# Side-chain requirements of a minibinder against an archaeal thymidylate kinase

## Sequences and binding site

The target was a probable thymidylate kinase from a Micrarchaeota archaeon: MPLIVFEGTDASGKKTQAELLVSTLNTKGQKVVLIDFPSYETPFGKLISKYLKGEFGQRENLPRKFVCLLYALDRYSRKGEIELLLKKGAIVILDRYTYANMAYQTVGLRPAERKKMLDWIEAVENGLPLANAVVFLDVPPGLSDRLLSARKSKIKGVTRDIHEKDRAFAKKVYSNYVRLAKEKKWVVVKCVKNGVLRDKRDIAGEVYRSLRQRKVL

The starting design was a 71-residue minibinder: MEEDEETEEEIEEKVDMFRKVVYQIFIEFADDDEDHEEIIKSQKKFADEVVELLRENSPELFDKYLDLFKQ

Predicted starting complex, target first:
Amino acid sequence: MPLIVFEGTDASGKKTQAELLVSTLNTKGQKVVLIDFPSYETPFGKLISKYLKGEFGQRENLPRKFVCLLYALDRYSRKGEIELLLKKGAIVILDRYTYANMAYQTVGLRPAERKKMLDWIEAVENGLPLANAVVFLDVPPGLSDRLLSARKSKIKGVTRDIHEKDRAFAKKVYSNYVRLAKEKKWVVVKCVKNGVLRDKRDIAGEVYRSLRQRKVL
Amino acid sequence: MEEDEETEEEIEEKVDMFRKVVYQIFIEFADDDEDHEEIIKSQKKFADEVVELLRENSPELFDKYLDLFKQ
Repeated sequence: MPLIVFEGTDASGKKTQAELLVSTLNTKGQKVVLIDFPSYETPFGKLISKYLKGEFGQRENLPRKFVCLLYALDRYSRKGEIELLLKKGAIVILDRYTYANMAYQTVGLRPAERKKMLDWIEAVENGLPLANAVVFLDVPPGLSDRLLSARKSKIKGVTRDIHEKDRAFAKKVYSNYVRLAKEKKWVVVKCVKNGVLRDKRDIAGEVYRSLRQRKVL
Repeated sequence: MEEDEETEEEIEEKVDMFRKVVYQIFIEFADDDEDHEEIIKSQKKFADEVVELLRENSPELFDKYLDLFKQ
């Protein structure tokens, strides 16, 4: 049975669309399992949570390769479960996968260093089950209140610098996702039309049709 | 049935080697920071947690990561 991955920025509605696909497939009599990455209840997922809370210092103070390893180990901790589900005839849907390392950990790298880092990430993630399809939910930066809401702070000065840094980072992550989607020929679903986020059910319909056209579903 | 299972001593050697490789990467990454000692101490603690968790859950991956982190 297929392994299907949703990728996109934090504000792209990945979880919503993954859940809608689960519902659609269940209605059609398919056994479907949704798995989120990072898996914060696992031992490595708990370390990721500590890292994100800054318990190990600022994120910029940790080498990219080590951060990649941490996220890869979280995925490895669920490898056996995913493989067993697929073998037993379940469709497995992932909210993020190995491609998140590629999008996030190559921000700011020069082209030659990006190429080396992508190759290195592929080697670190090697041995995990291969995706049959990746769906990139394309929501351009600046159209999501979730990113702005997640960064609200009452602390003047520091808040302004943090907001600008976070927005610049998010734009670069988005650009990396667009690049990866083109390079790897992912399913791309443009979630914004005429400056407005499309209805979630219209997006879900396109996701399903695109996966059918790819013969994944 | 004969399995190529590593002894506890062999695993401990790989753990020590990987820990050293990670420590060196953190030291090199932090060269320009004013508070090298505090930053490195915090990062060693984090590295130790990851390394111990790797030993407990997937010790067979140490060879792979040793190779990759030496590149």

The site was largely helical. Target Pro43, Phe44, Leu47, Phe66, Leu69, Leu70 and Leu73 offered nonpolar surface, with Glu55 to Pro63 on one side and Tyr76 and Trp120 to Asn126 on the other. The binder met it with three helices. All structures and binding effects described here were computed, and none was measured experimentally.

Each candidate carried binder mutations made on the running best, initially the starting design, and was compared with it.

## Lys64 to Ile and Tyr65 to Phe

These mutations in helix 3 were predicted to be severely damaging. Lys64 had hydrogen-bonded to target Tyr76 and the backbone of Ala123, Val124 and Asn126. Isoleucine, lacking a side-chain donor, made no lasting contact. Phe65 preserved the tyrosine's packing against target Leu69, Leu73 and Val124, making the lysine the likelier source of the loss.

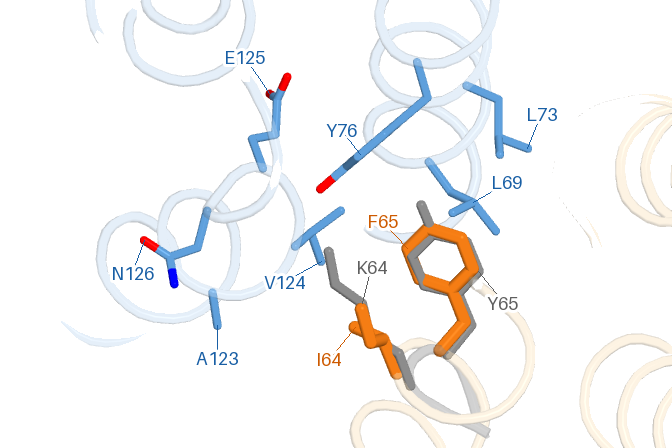
Lys64 to Ile and Tyr65 to Phe near target Leu69, Leu73, Tyr76 and Val124, with old side chains gray, new ones orange and target residues blue. Dashes in these pictures mark polar contacts in a single prediction; the discussion ignores those that don't recur across predictions.

## Leu53 to Phe and Lys64 to Ile

Predicted affinity decreased sharply with this pair, and the binder could not be placed reliably. Leu53, in helix 2, had rested against target Pro43, Phe44 and Leu47. A ring may have crowded them, but the missing lysine could also explain the result.

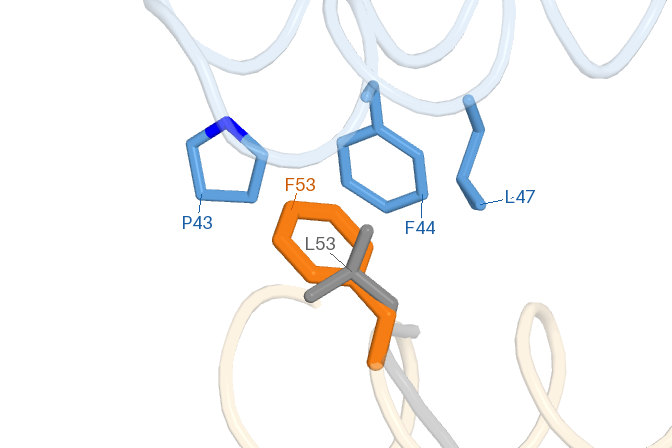
Leu53 to Phe, overlaid on the earlier design's pose, beside target Pro43, Phe44 and Leu47.

## Gln43 to Ala and Glu49 to Leu

This helix 2 candidate was predicted to impair binding greatly. Gln43 had hydrogen-bonded to the backbone of target Asn61 and lain against Leu62, which alanine only grazed. Leu49 kept contact with target Leu47 and added Phe56, but forfeited the glutamate's salt bridge to Lys50. The added nonpolar contact apparently could not offset these polar losses.

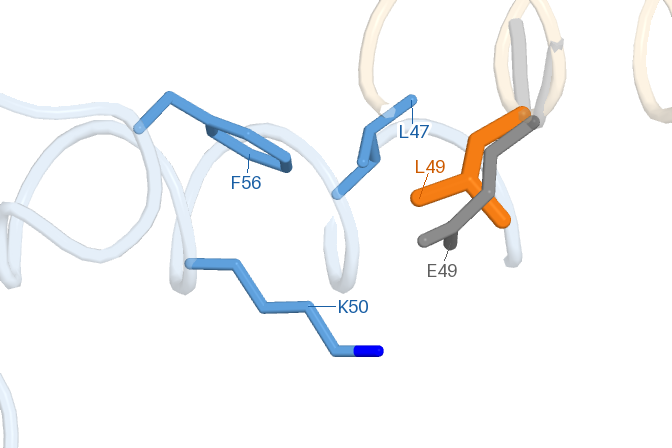
Glu49 to Leu with target Leu47, Lys50 and Phe56.

## Phe46 to Tyr and Leu68 to Phe

A large decrease in predicted affinity followed these mutations. Phe46, in helix 2, had nestled among target Phe56, Leu62, Phe66 and Leu70; tyrosine kept only the phenylalanines, perhaps because its hydroxyl suited the nonpolar pocket poorly. In helix 3, Phe68 retained target Ala123 but lost the leucine's contacts with Trp120 and Val124, including a backbone hydrogen bond.

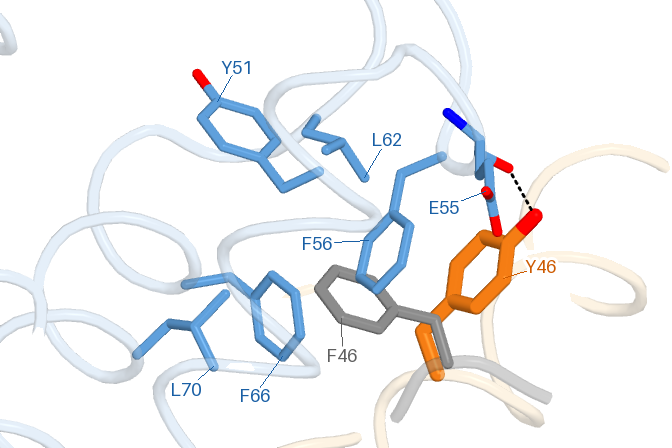
Phe46 to Tyr among target Phe56, Leu62, Phe66 and Leu70.

## Phe29 to Tyr and Tyr65 to Met

This pair was predicted to be tolerated, with no clear gain. In helix 1, Tyr29 stayed against target Asn61, Leu62 and Pro63, losing Glu60. Met65 held target Leu69 but gave up Leu73 and Val124, suggesting some latitude at that position. The running best was unchanged.

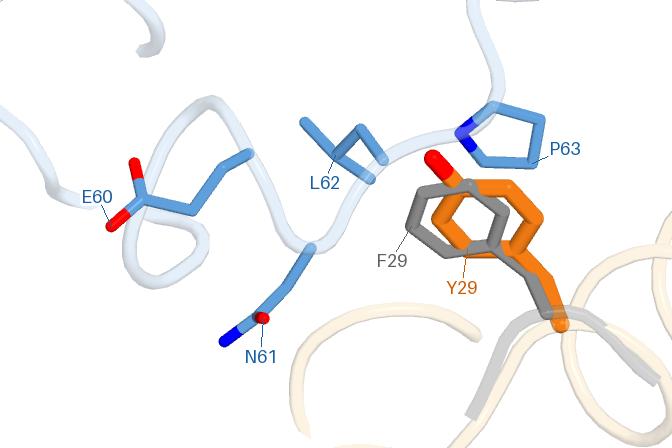
Phe29 to Tyr beside target Glu60, Asn61, Leu62 and Pro63.

## Phe26 to Leu and Lys64 to Phe

The combination was predicted to be highly damaging and gave no dependable binding arrangement. Phe26, in helix 1, had touched target Pro63 and Phe66. Its contribution could not be separated, but phenylalanine at 64, like isoleucine, could not supply the lysine's hydrogen bonds.

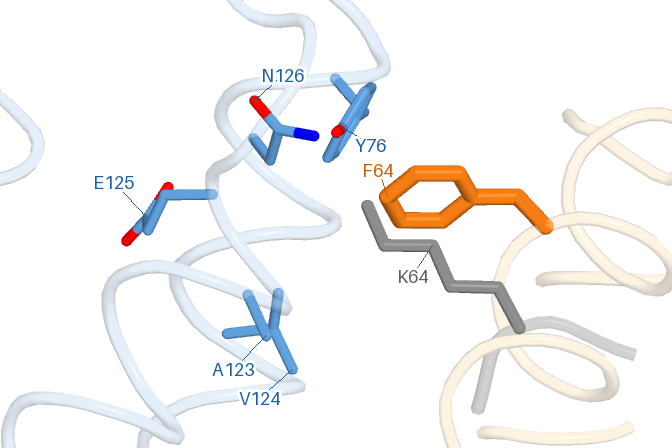
Lys64 to Phe near target Tyr76, Ala123, Val124 and Asn126.

## Leu54 to Phe and Leu61 to Ile

These substitutions were predicted to impair binding substantially. In helix 2, Phe54 engaged target Leu73, which the leucine had only brushed, while Ile61 in helix 3 retained target Tyr76. These contacts did not explain the decline. Elsewhere, binder Lys64, Leu68 and Phe69 each lost an interaction, possibly reflecting a shift of helix 3.

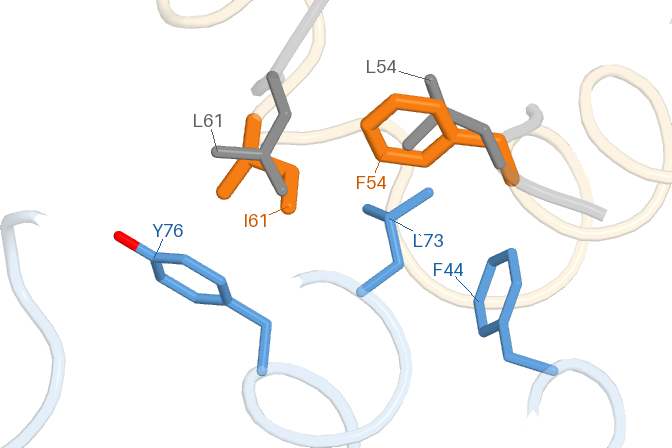
Leu54 to Phe and Leu61 to Ile with target Phe44, Leu73 and Tyr76.

## Phe29 to His and Gln43 to Ala

Predicted affinity was essentially unchanged by this pair, which was not retained. Ala43 left the interface, but His29, despite packing less broadly than phenylalanine, hydrogen-bonded to the target Asn61 backbone as Gln43 had. That bond, together with a new salt bridge from binder Lys45 to target Glu55, may have compensated.

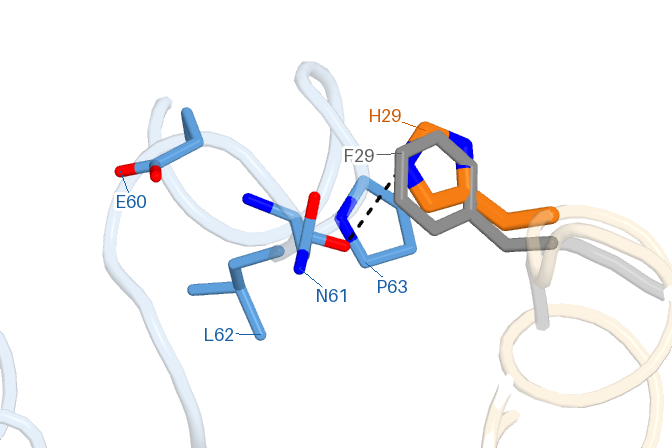
Phe29 to His beside target Glu60, Asn61, Leu62 and Pro63.

## Phe26 to Tyr and Phe46 to Met

This candidate was predicted to be damaging. Tyr26 added target Leu62 to the earlier Pro63 and Phe66 contacts, and Met46 kept the phenylalanine's pocket partners while reaching target Tyr51. The contacts thus offered no explanation, although burying a hydroxyl or ordering a flexible methionine can carry a cost.

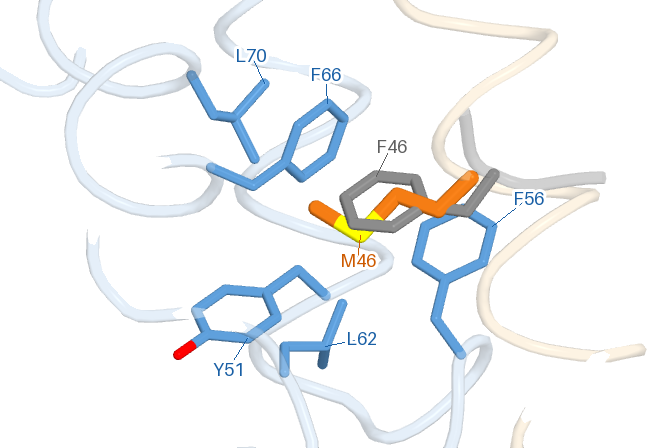
Phe46 to Met among target Tyr51, Phe56, Leu62, Phe66 and Leu70.

## Phe29 to Val and Phe46 to Arg

Together these mutations were predicted to impair binding. The small Val29 reached only target Pro63. Arg46 hydrogen-bonded to the target Glu55 backbone and kept Phe56, but abandoned Leu62, Phe66 and Leu70, as might be expected of a charged group avoiding a nonpolar pocket.

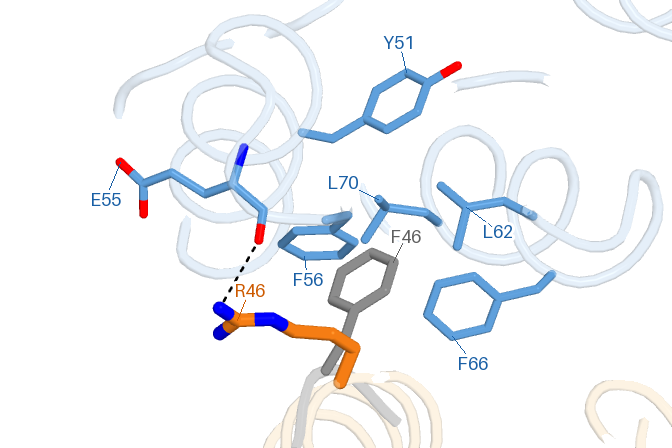
Phe46 to Arg with target Glu55, Phe56, Leu62, Phe66 and Leu70.

## Phe29 to His and Tyr65 to Phe

The pair was predicted to be neutral and was not carried forward. His29 again bonded to the target Asn61 backbone, but binder Gln43 lost its own bond there, suggesting an exchange with no net gain. Phe65 kept target Leu69 and Leu73 and traded Val124 for Tyr76. Its tolerance here further implicated Lys64 to Ile in the first candidate's decline.

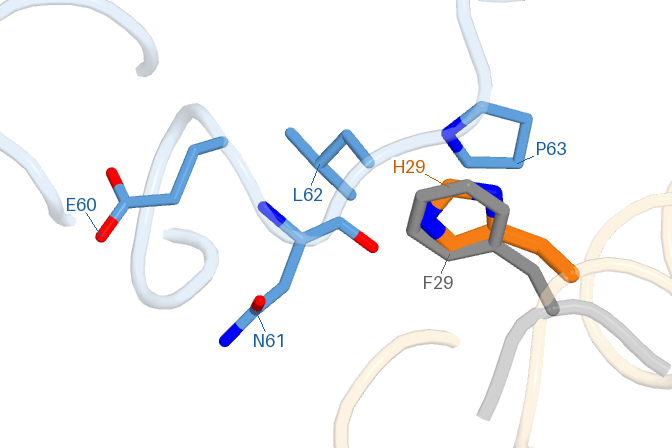
Phe29 to His near target Glu60, Asn61, Leu62 and Pro63.

## Phe46 to Tyr and Ala47 to His

Predicted affinity decreased steeply for these helix 2 mutations, and the binder's position became uncertain. Both original residues had touched target Phe66. Larger, more polar replacements may have crowded that surface, although neither was tested alone.

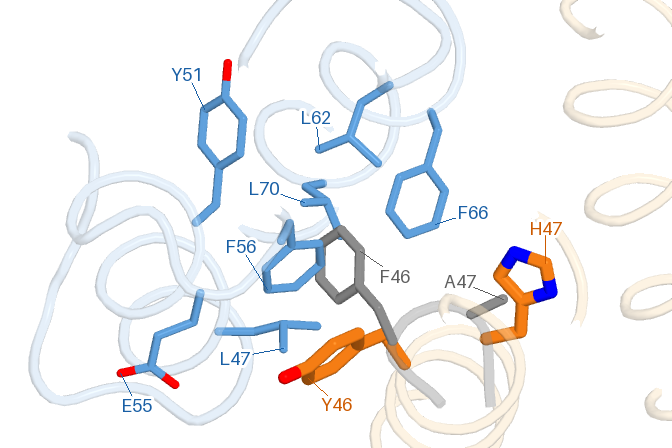
Phe46 to Tyr and Ala47 to His near target Phe56, Leu62, Phe66 and Leu70.

## Phe29 to Trp and Phe46 to Leu

This combination was predicted to be advantageous and became the running best. Trp29 kept target Asn61, Leu62 and Pro63, extended to Arg64 and hydrogen-bonded to the Glu60 backbone, consistent with a broad ring bearing a donor. Leu46 retained target Phe56, Leu62 and Phe66, exchanging Leu70 for Leu47. Either mutation, or both, could have produced the gain.

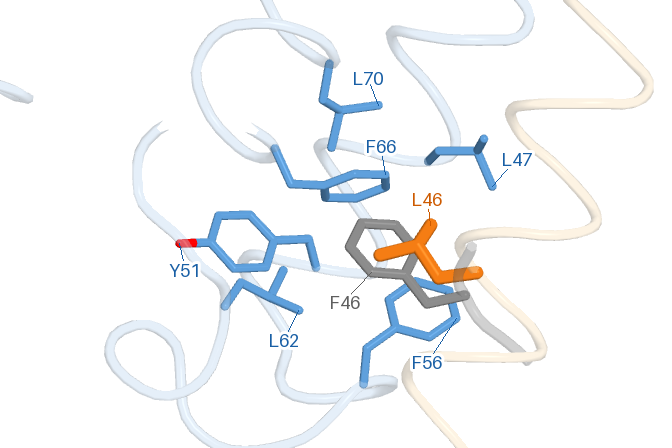
Phe46 to Leu among target Leu47, Phe56, Leu62, Phe66 and Leu70.

## Trp29 to Tyr and Gln43 to Ala

Against the new running best, predicted affinity decreased. Tyr29 preserved the bond to target Glu60 but no longer reached Arg64. Ala43 lost the bond to target Asn61, which tyrosine, unlike histidine earlier, did not replace. Both losses may have contributed, and Trp29 and Gln43 were kept.

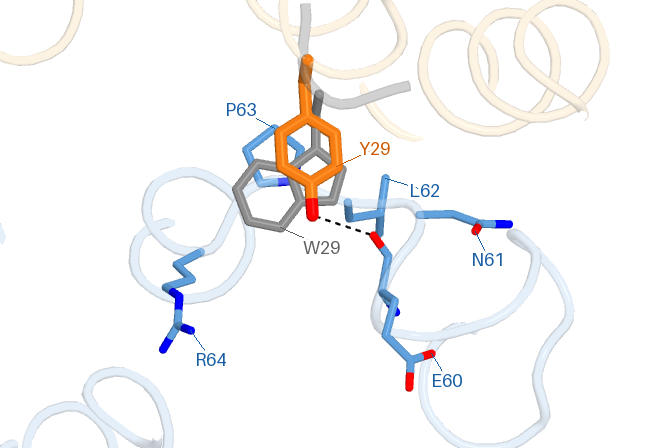
Trp29 to Tyr beside target Glu60, Asn61, Leu62, Pro63 and Arg64.

## Phe26 to Ile and Lys70 to Gln

These mutations were predicted to improve binding and were adopted. Phe26 had by then touched target Leu62, Pro63 and Phe66, whereas isoleucine met only Pro63. Position 70, in helix 3, made no persistent target contact with either side chain. The direct contacts did not explain the gain, but the smaller residue may have let helix 2 settle: binder Gln43 gained a hydrogen bond to the target Phe56 backbone, and binder Ala47 regained contact with target Phe66.

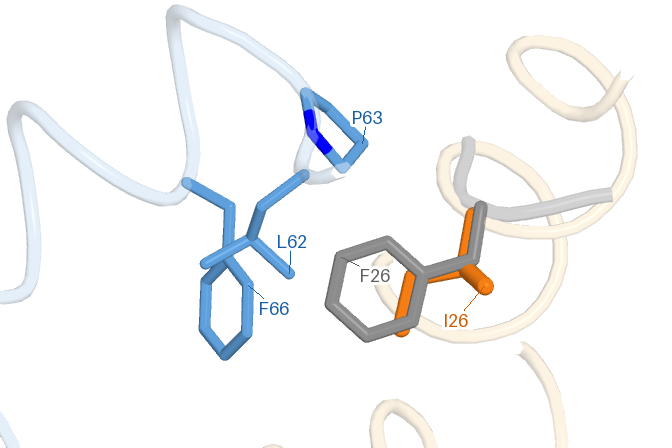
Phe26 to Ile with target Leu62, Pro63 and Phe66.

## The resulting design

The best design overall combined Phe26 to Ile, Phe29 to Trp, Phe46 to Leu and Lys70 to Gln. It was predicted to bind better than the starting design, with a confidently modelled interface.

Its sequence was: MEEDEETEEEIEEKVDMFRKVVYQIIIEWADDDEDHEEIIKSQKKLADEVVELLRENSPELFDKYLDLFQQ

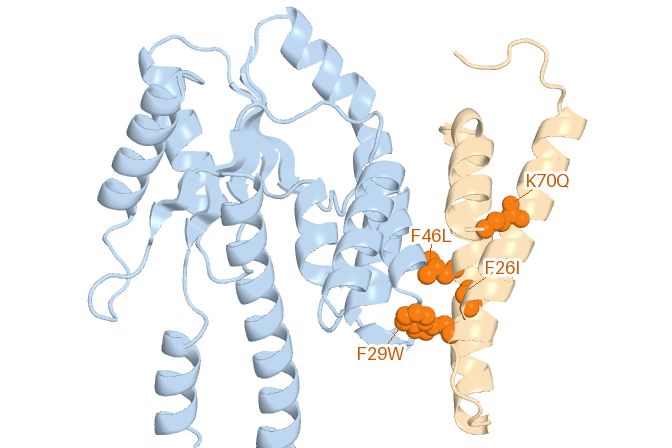
The final complex, with the target pale blue, the binder pale orange and side chains differing from the start as orange spheres.

## What the predictions favored

The predictions favored a nonpolar center flanked by hydrogen bonds to the target backbone, though paired mutations left individual assignments inferential. Binder Val22, Leu46, Ala47 and Val50 surrounded target Phe66. Binder Leu53 covered target Pro43 and Phe44, while Phe18, Tyr65, Leu68 and Phe69 covered the surface around target Leu69 and Trp120. Position 46 suited leucine or phenylalanine; candidates with tyrosine, methionine or arginine there all fared worse.

On one flank, the favored residues were a broad aromatic donor at binder position 29, best represented by tryptophan, a compact isoleucine at 26, and glutamine at 43 to reach the target backbone. On the other, lysine at 64 appeared to anchor helix 3 to target Tyr76, Ala123, Val124 and Asn126, while position 65 accepted tyrosine, phenylalanine or methionine.

The predictions argued against nonpolar replacements for binder Lys64 or Glu49, and against removing Gln43 without another donor for target Asn61. Extra bulk at binder positions 47, 53, 54 and 68 was also best avoided, having appeared only in candidates with much weaker predicted binding.